Q: The site on this target, 4a-hydroxytetrahydrobiopterin dehydratase from Bacterioplanes sanyensis, features a histidine flanked by two acidic residues at the end of a helix. A nanobody faces it, starting from these sequences.

Target: MSDKLSDDAIQAALSTLPQWQQQMLQGVAALQKDFRFNDFASAMAFAQQVAKLADEHDHHPQLTITYGHVEVLWWSHDVNGISQRDVRLAELCEGL

Nanobody: EVQLVESGGGLVQAGGSLRLSCAASGSISSFKTVGWYRQAPGKQRVVVASISSDGSTIYSNSVKGRFTISRDNAKNTVYLQMNSLKPEDTAVYYCWLLSKGFDDYWGQGTQVTVSS

Predicted starting complex, target first:
């Protein structure tokens, strides 16, 4: 099972994830990226691809969809922070 | 424990093609996702392509339209067909399996060198 990543491990992971950042939400670290699109339909289509990826891996992000934007947050409830699961899914998001 | 052996790397001229193979010592159908990463000189290892158990594929933007990932579950083999190769594709290519528990399994890597 994936353990909670140290701060150093998170920074190392972020060095391979351009435009991703660590975001703290009420004391819980998450990997965050805002994906930009030309319109709402394109944003929704991307969000649906992320949902399929999440269901395939049985690990799910927080998604916020607005006009031209999808904010994706990956974090792991069972470790109350960021684990390797979150890094791998963020990497796969980059090819959607 | 699964062991991975890559083959098919080598030297090729720009515009050329290579087909990488990754033979697994066990069943690849038991893994949720299989794929390829690459590490260019002086760079970190990054995802190239993946194929999930349902057949869904993901490609990095730099290789979309040029590379095709596939798998043959009967042979426990993952393939990467690389067409229209560019010098920027020069890297060590690693076969990768991701278990249901999110354990990574890596091959030793195969060198691909694309000359201009």
């Amino acid at each position: 099972m994936s353990d909670k990543l140290s701060d150093d491990a998170i920074q190392a992971a972020l060095s391979t994830l351009p435009q991703w950042q660590q975001q703290m939400l009420q004391g819980v670290a998450a990997l965050q990226k805002d994906f930009r699109f030309n319109d709402f339909a394109s944003a929704m289509a991307f969000a649906q691809q992320v949902a399929k990826l999440a269901d395939e891996h049985d690990h799910h992000p927080q998604l916020t969809i607005t006009y031209g934007h999808v904010e994706v947050l990956w974090w792991s409830h069972d470790v109350n922070g960021i684990s390797q699961r979150d890094v791998r899914l963020a990497e796969l998001c980059e090819g959607l | 424990e699964v062991q991975l052996v890559e083959s098919g790397g080598g030297l090729v001229q720009a515009g050329g093609s290579l087909r990488l193979s990754c033979a697994a010592s066990g069943s690849i159908s038991s893994f949720k996702t299989v794929g390829w990463y690459r590490q260019a000189p002086g760079k970190q290892r990054v995802v190239v392509a993946s194929i999930s158990s349902d057949g869904s594929t993901i490609y990095s933007n730099s290789v979309k339209g040029r590379f095709t990932i596939s798998r043959d579950n009967a042979k426990n083999t993952v393939y990467l067909q690389m067409n229209s190769l560019k010098p920027e594709d020069t890297a060590v290519y690693y076969c990768w399996l991701l278990s249901k528990g999110f354990d990574d399994y890596w091959g030793q890597g195969t060198q691909v060198t694309v000359s201009s």

How does the nanobody sit?

A: Its Thr33 hydrogen-bonds to that histidine, the target's His57. CDR2 meets the target's Lys52 and Glu56, while CDR3 and the framework reach the helix bearing Arg88 and Glu91. Numbering is sequential along each chain. Every structure here, and every verdict on whether binding rises, falls or holds, is computed rather than measured. Each candidate mutates the template, the best nanobody so far.

Q: What happens with D54F, L98R and F102Y together?

A: A large loss is predicted, with no reliable pose. In the template, Asp54 forms a salt bridge with the target's Lys52, Leu98 grazes its His57, and Phe102 rests against its His57, His59, Arg85 and Leu89. No single mutation can be blamed.

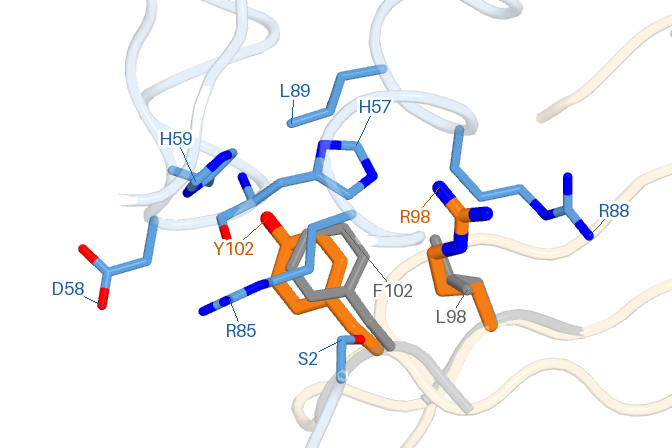
F102Y and L98R are overlaid on the earlier pose near His57, Arg85 and Arg88, with old side chains gray, new ones orange and target residues blue. Throughout, dashed lines are the polar contacts of just the one model drawn; the text goes by what most predictions agree on, which may be fewer bonds.

Q: What about F102L, in CDR3?

A: It is predicted to be deleterious. Leucine keeps contact with the target's Arg85 but loses His57, His59 and Leu89, probably because it cannot cover as much surface as the flat ring.

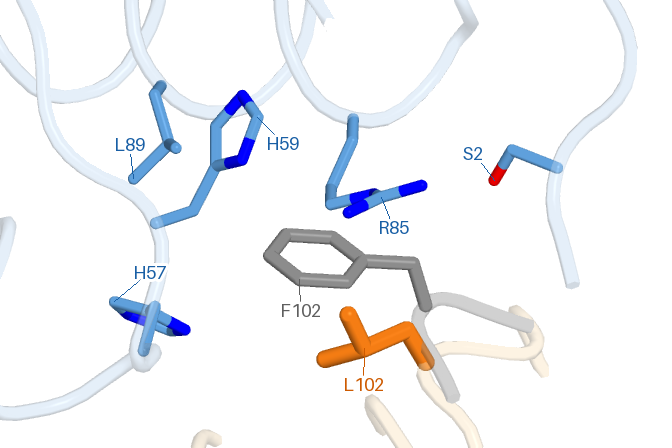
F102L is shown with the target's His57, His59, Arg85 and Leu89.

Q: And S52V, in CDR2?

A: The modelled interface improves, and this becomes the template. Serine lies against the target's Glu56, whereas valine also reaches His57. That extra packing may outweigh the loss of a hydrogen bond from framework Gln44 to the target's Ser15.

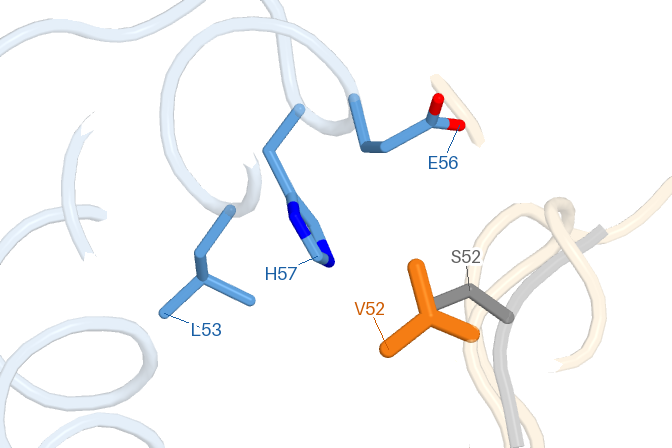
S52V appears beside the target's Leu53, Glu56 and His57.

Q: How does K32Q fare in CDR1?

A: It is computed to be strongly unfavorable. Glutamine keeps lysine's hydrogen bond to the backbone of the target's Glu56 and even adds packing on Glu56 and His57, so the contacts do not explain the result. Losing a positive charge near acidic residues may matter.

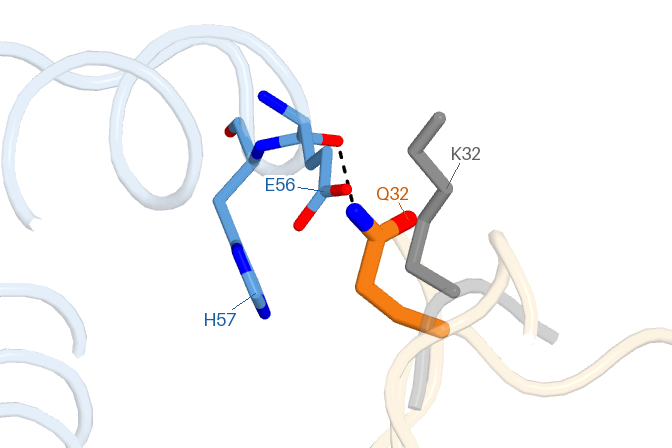
K32Q is drawn with the target's Glu56 and His57.

Q: Suppose I58V, Y59T and F102Y come together?

A: The modelled interface deteriorates sharply, leaving the pose uncertain. The template's Ile58 covers the target's Leu92, Gly95 and Leu96, while Tyr59 only brushes Gly95. Phe102 has its earlier packing plus a backbone hydrogen bond to the target's Gln84. The three effects cannot be separated.

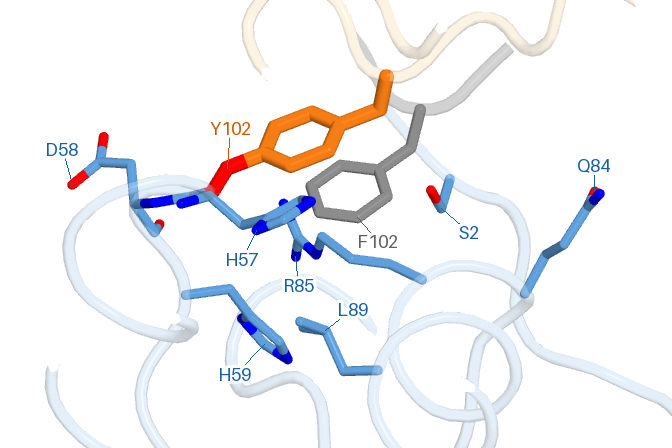
F102Y is shown among the target's His57, His59, Gln84, Arg85 and Leu89.

Q: What does L98E do in CDR3?

A: It brings a large predicted loss. Leucine makes only glancing contact with the target's His57, and the glutamate candidate has no dependable pose from which to read a cause.

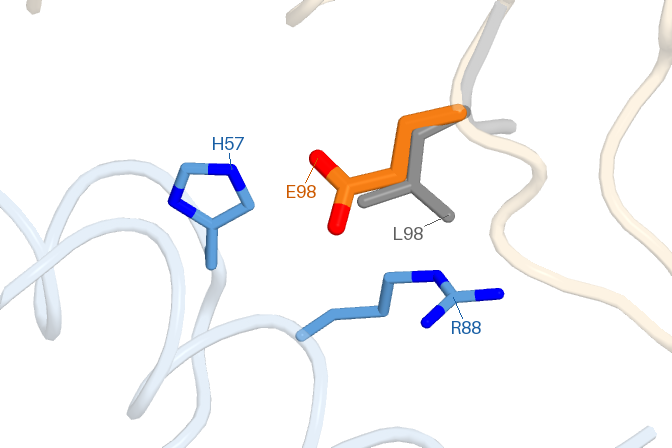
L98E is overlaid on the earlier pose near the target's His57 and Arg88.

Q: And L98E combined with T33V and V52S?

A: That is predicted to be beneficial, and all three enter the template. Glu98 hydrogen-bonds to the target's His57, packs against His57 and Arg85, and forms a salt bridge with Arg88. Val33 trades threonine's hydrogen bond to His57 for packing on Glu56 and His57, while the restored Ser52 hydrogen-bonds to Glu56. Framework Tyr37 switches from the target's Glu91 to Arg88.

Since L98E alone is unfavorable, its effect seems to depend on its companions. Perhaps removing threonine's hydroxyl frees the histidine to pair with glutamate, but the credit belongs to the combination.

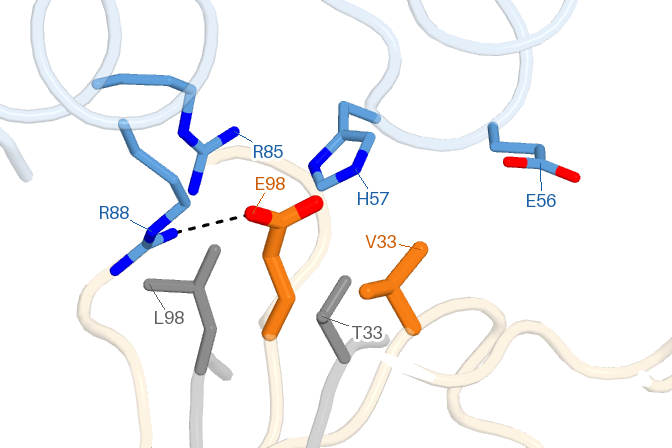
L98E and T33V are shown with the target's Glu56, His57, Arg85 and Arg88.

Q: What comes of D54E, in CDR2?

A: It is predicted to be neutral, so aspartate stays. Asp54 pairs with the target's Lys52 but also sits near the like-charged Glu56. Glutamate makes no lasting contact, so the lost attraction and relieved repulsion may cancel.

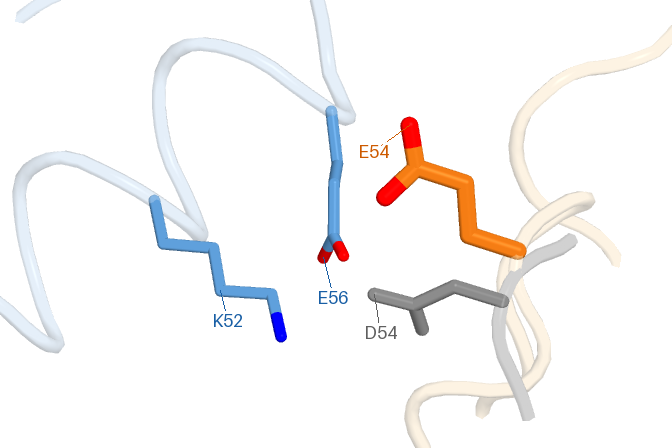
D54E appears with the target's Lys52 and Glu56.

Q: And D54Y?

A: The modelled interface deteriorates. Tyrosine also gives up the salt bridge to the target's Lys52 and finds no stable partner. Glutamate loses that bridge without penalty, so the cost more likely comes from the ring's bulk or the missing charge.

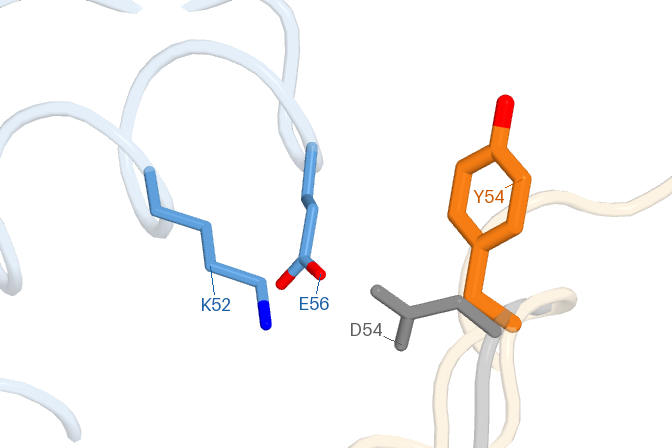
D54Y is drawn beside the target's Lys52 and Glu56.

Q: How about D104W, in CDR3?

A: It is predicted to be strongly deleterious, and no trustworthy pose emerges. Asp104 forms salt bridges with the target's Arg85 and Arg88, which a bulky, uncharged tryptophan cannot reproduce.

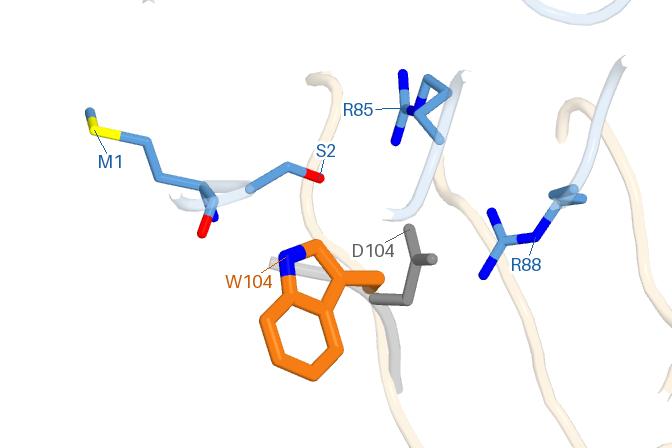
D104W is overlaid on the earlier pose near the target's Arg85 and Arg88.

Q: What is the effect of S52A?

A: Predicted binding is essentially unchanged, and the template keeps serine. Alanine replaces the hydrogen bond to the target's Glu56 with simple packing, suggesting that the hydroxyl is dispensable.

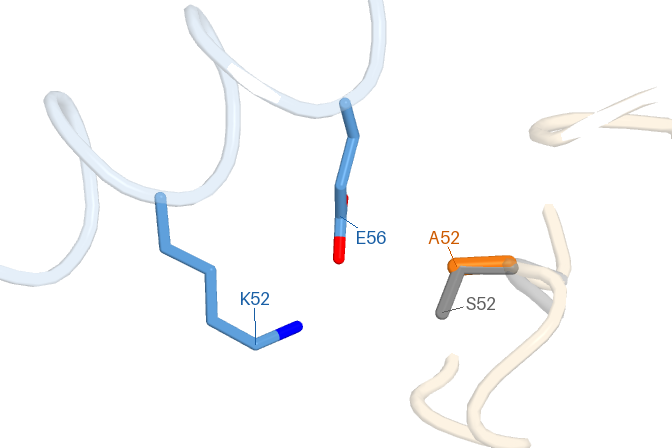
S52A is shown with the target's Lys52 and Glu56.

Q: And D103E, in CDR3?

A: It is computed to be neutral and is not carried forward. Aspartate hydrogen-bonds to the backbone of the target's Met1, while glutamate rests against that residue. A chain end is often mobile, which may make either contact minor.

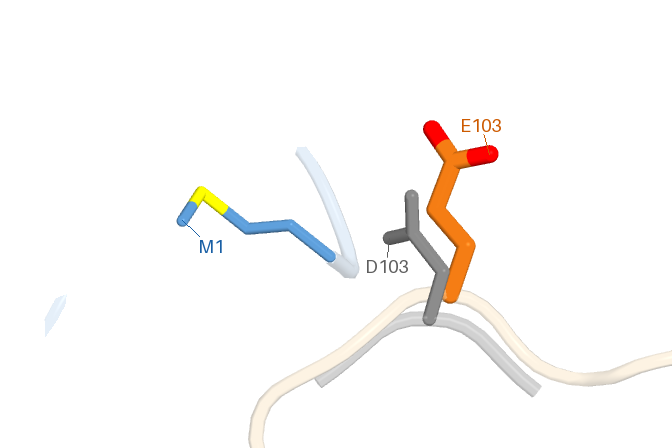
D103E appears next to the target's Met1.

Q: What does I58F do in CDR2?

A: It yields a predicted gain and joins the template. Isoleucine touches the target's Leu92, Gly95 and Leu96. Phenylalanine leaves Gly95 but keeps both leucines and extends to Lys52, Leu53 and Glu56, apparently spanning a largely hydrophobic patch between two helices. The nanobody's Lys32 also gains a salt bridge with Glu56 and a hydrogen bond to the backbone of Asp55, although framework contacts with the target's Thr16 and Glu91 diminish.

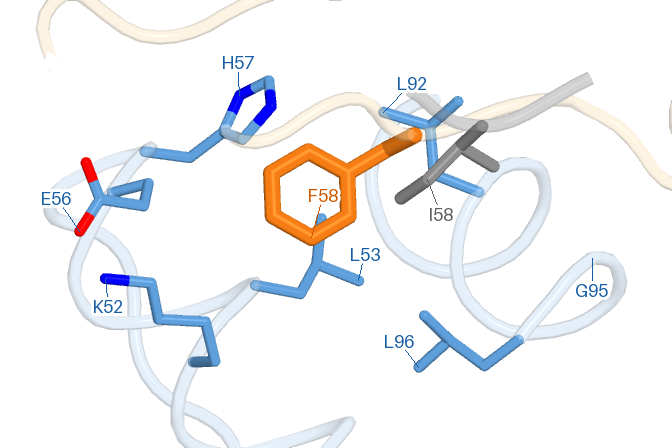
I58F is shown among the target's Lys52, Leu53, Glu56, Leu92 and Leu96.

Q: How does D104G fare?

A: The predicted loss is large, and the pose is unresolved. Glycine removes the salt bridge to the target's Arg88 and may loosen the loop. With both large and tiny replacements unfavorable, the lost charge is the likeliest common cause.

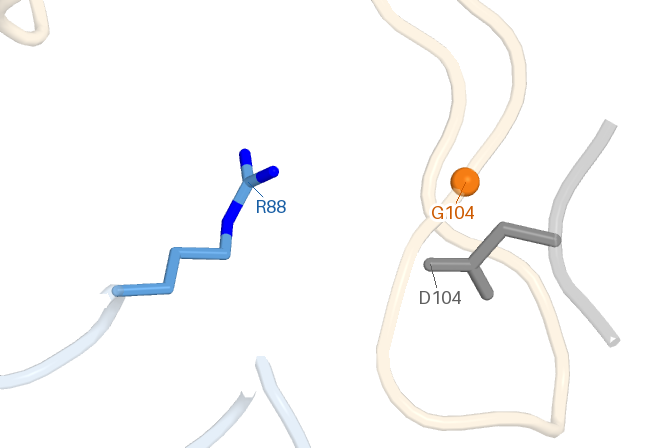
D104G is drawn with the target's Arg88.

Q: What about S52N?

A: It is computed to be highly unfavorable, with no convincing pose. Ser52 packs against and hydrogen-bonds to the target's Glu56. Since alanine is tolerated, and valine is favorable in an earlier template, asparagine's longer polar side chain may simply fit poorly.

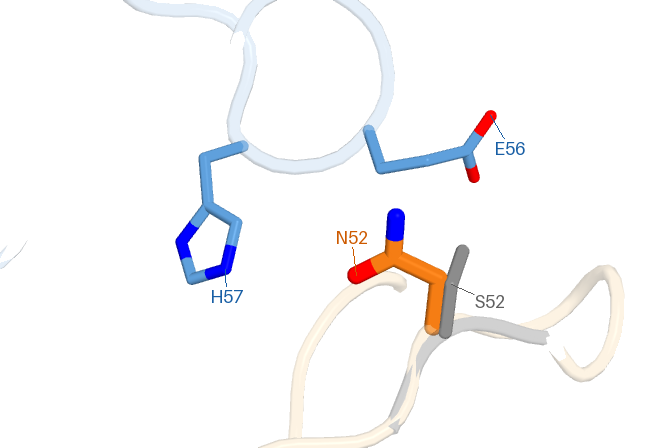
S52N is overlaid on the earlier pose near the target's Glu56 and His57.

Q: Suppose S50L, F58I and Y59L are combined in CDR2?

A: The modelled interface deteriorates greatly, and the nanobody shifts. Leu50 lacks serine's hydrogen bond to the target's His57 and only skims Leu53 and Leu92. Ile58 retains the target's Lys52 and Leu53 but loses Glu56, Leu92 and Leu96. Leu59 swaps tyrosine's faint contacts for a backbone hydrogen bond to the target's Gln49. The nanobody's Lys32 also loses its salt bridge, and Val33 leaves His57. Giving up phenylalanine plausibly contributes, but its share is unknown.

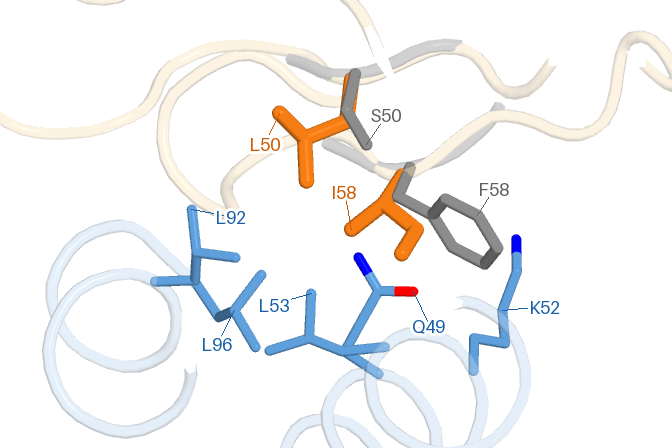
F58I and S50L are shown near the target's Lys52, Leu53, Leu92 and Leu96, with the old binder laid onto the new pose.

Q: And F58L by itself?

A: It is predicted to be markedly deleterious. Leucine holds the target's Leu92 and Leu96 but misses Lys52, Leu53 and Glu56, and the nanobody's Lys32 loses its bonds to Asp55 and Glu56. A new hydrogen bond from Ser56 to the target's Lys52 does not compensate. Hydrophobicity alone seems insufficient without the ring's reach.

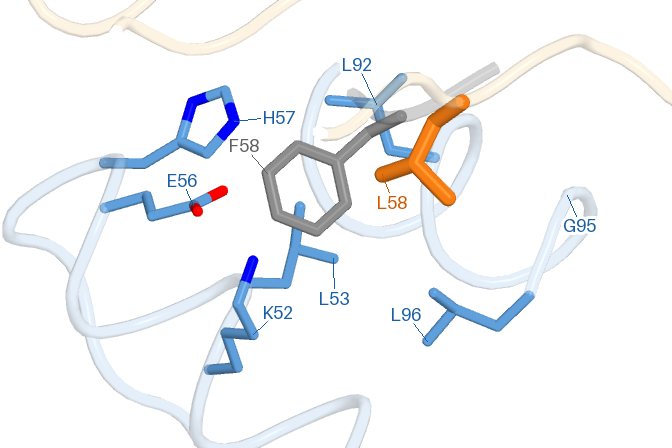
F58L appears among the target's Lys52, Leu53, Glu56, Leu92 and Leu96.

Q: What happens with K32Q, V33Y and E98L together?

A: A large loss is predicted, with no credible pose. The candidate removes the charges pairing Lys32 with the target's Glu56 and Glu98 with its Arg88, and puts a bulky ring where Val33 meets its His57. K32Q is already unfavorable alone in an earlier template, but any of these could contribute.

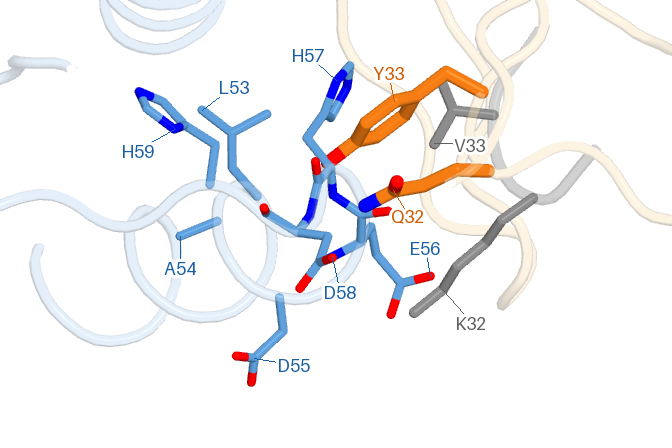
V33Y and K32Q are overlaid on the earlier pose near the target's Asp55, Glu56 and His57.

Q: Which design is best overall?

A: The one carrying T33V, I58F and L98E, with position 52 back at serine. Its modelled interface is confident and represents a large predicted gain over the start.

Its sequence is: EVQLVESGGGLVQAGGSLRLSCAASGSISSFKVVGWYRQAPGKQRVVVASISSDGSTFYSNSVKGRFTISRDNAKNTVYLQMNSLKPEDTAVYYCWLESKGFDDYWGQGTQVTVSS

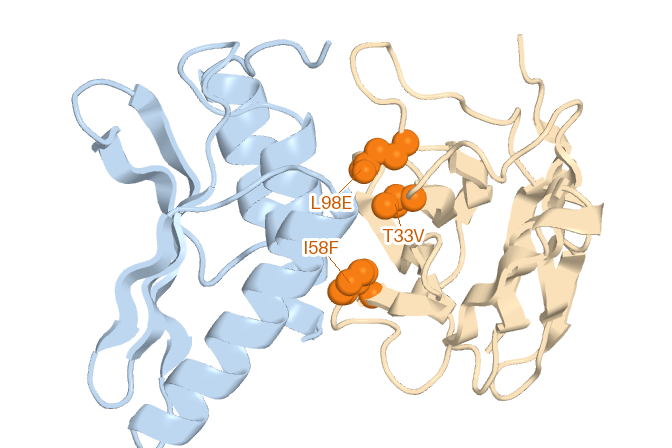
The final complex shows the target in pale blue and the nanobody in pale orange, with side chains that differ from the start as orange spheres.

Q: What does this target want from a binder?

A: The predictions favor phenylalanine at nanobody position 58, spanning the target's Leu53, Leu92 and Leu96. They favor Asp104 and Glu98 facing the target's Arg88, and Lys32 facing its Glu56. The target's His57 receives packing from Val33 and hydrogen bonds from Ser50 and Glu98, with that glutamate favorable only alongside Val33 and Ser52. Framework Tyr37 and Val47 add cover on Arg88.

Nanobody position 52 suits a compact side chain, while positions 54 and 103 accept either acidic residue. Phenylalanine is preferred to leucine at 102, although it is not among the final contacts. The predictions disfavor removing the charge at 32 or 104, shrinking the ring at 58, and placing asparagine at 52 or tyrosine at 54.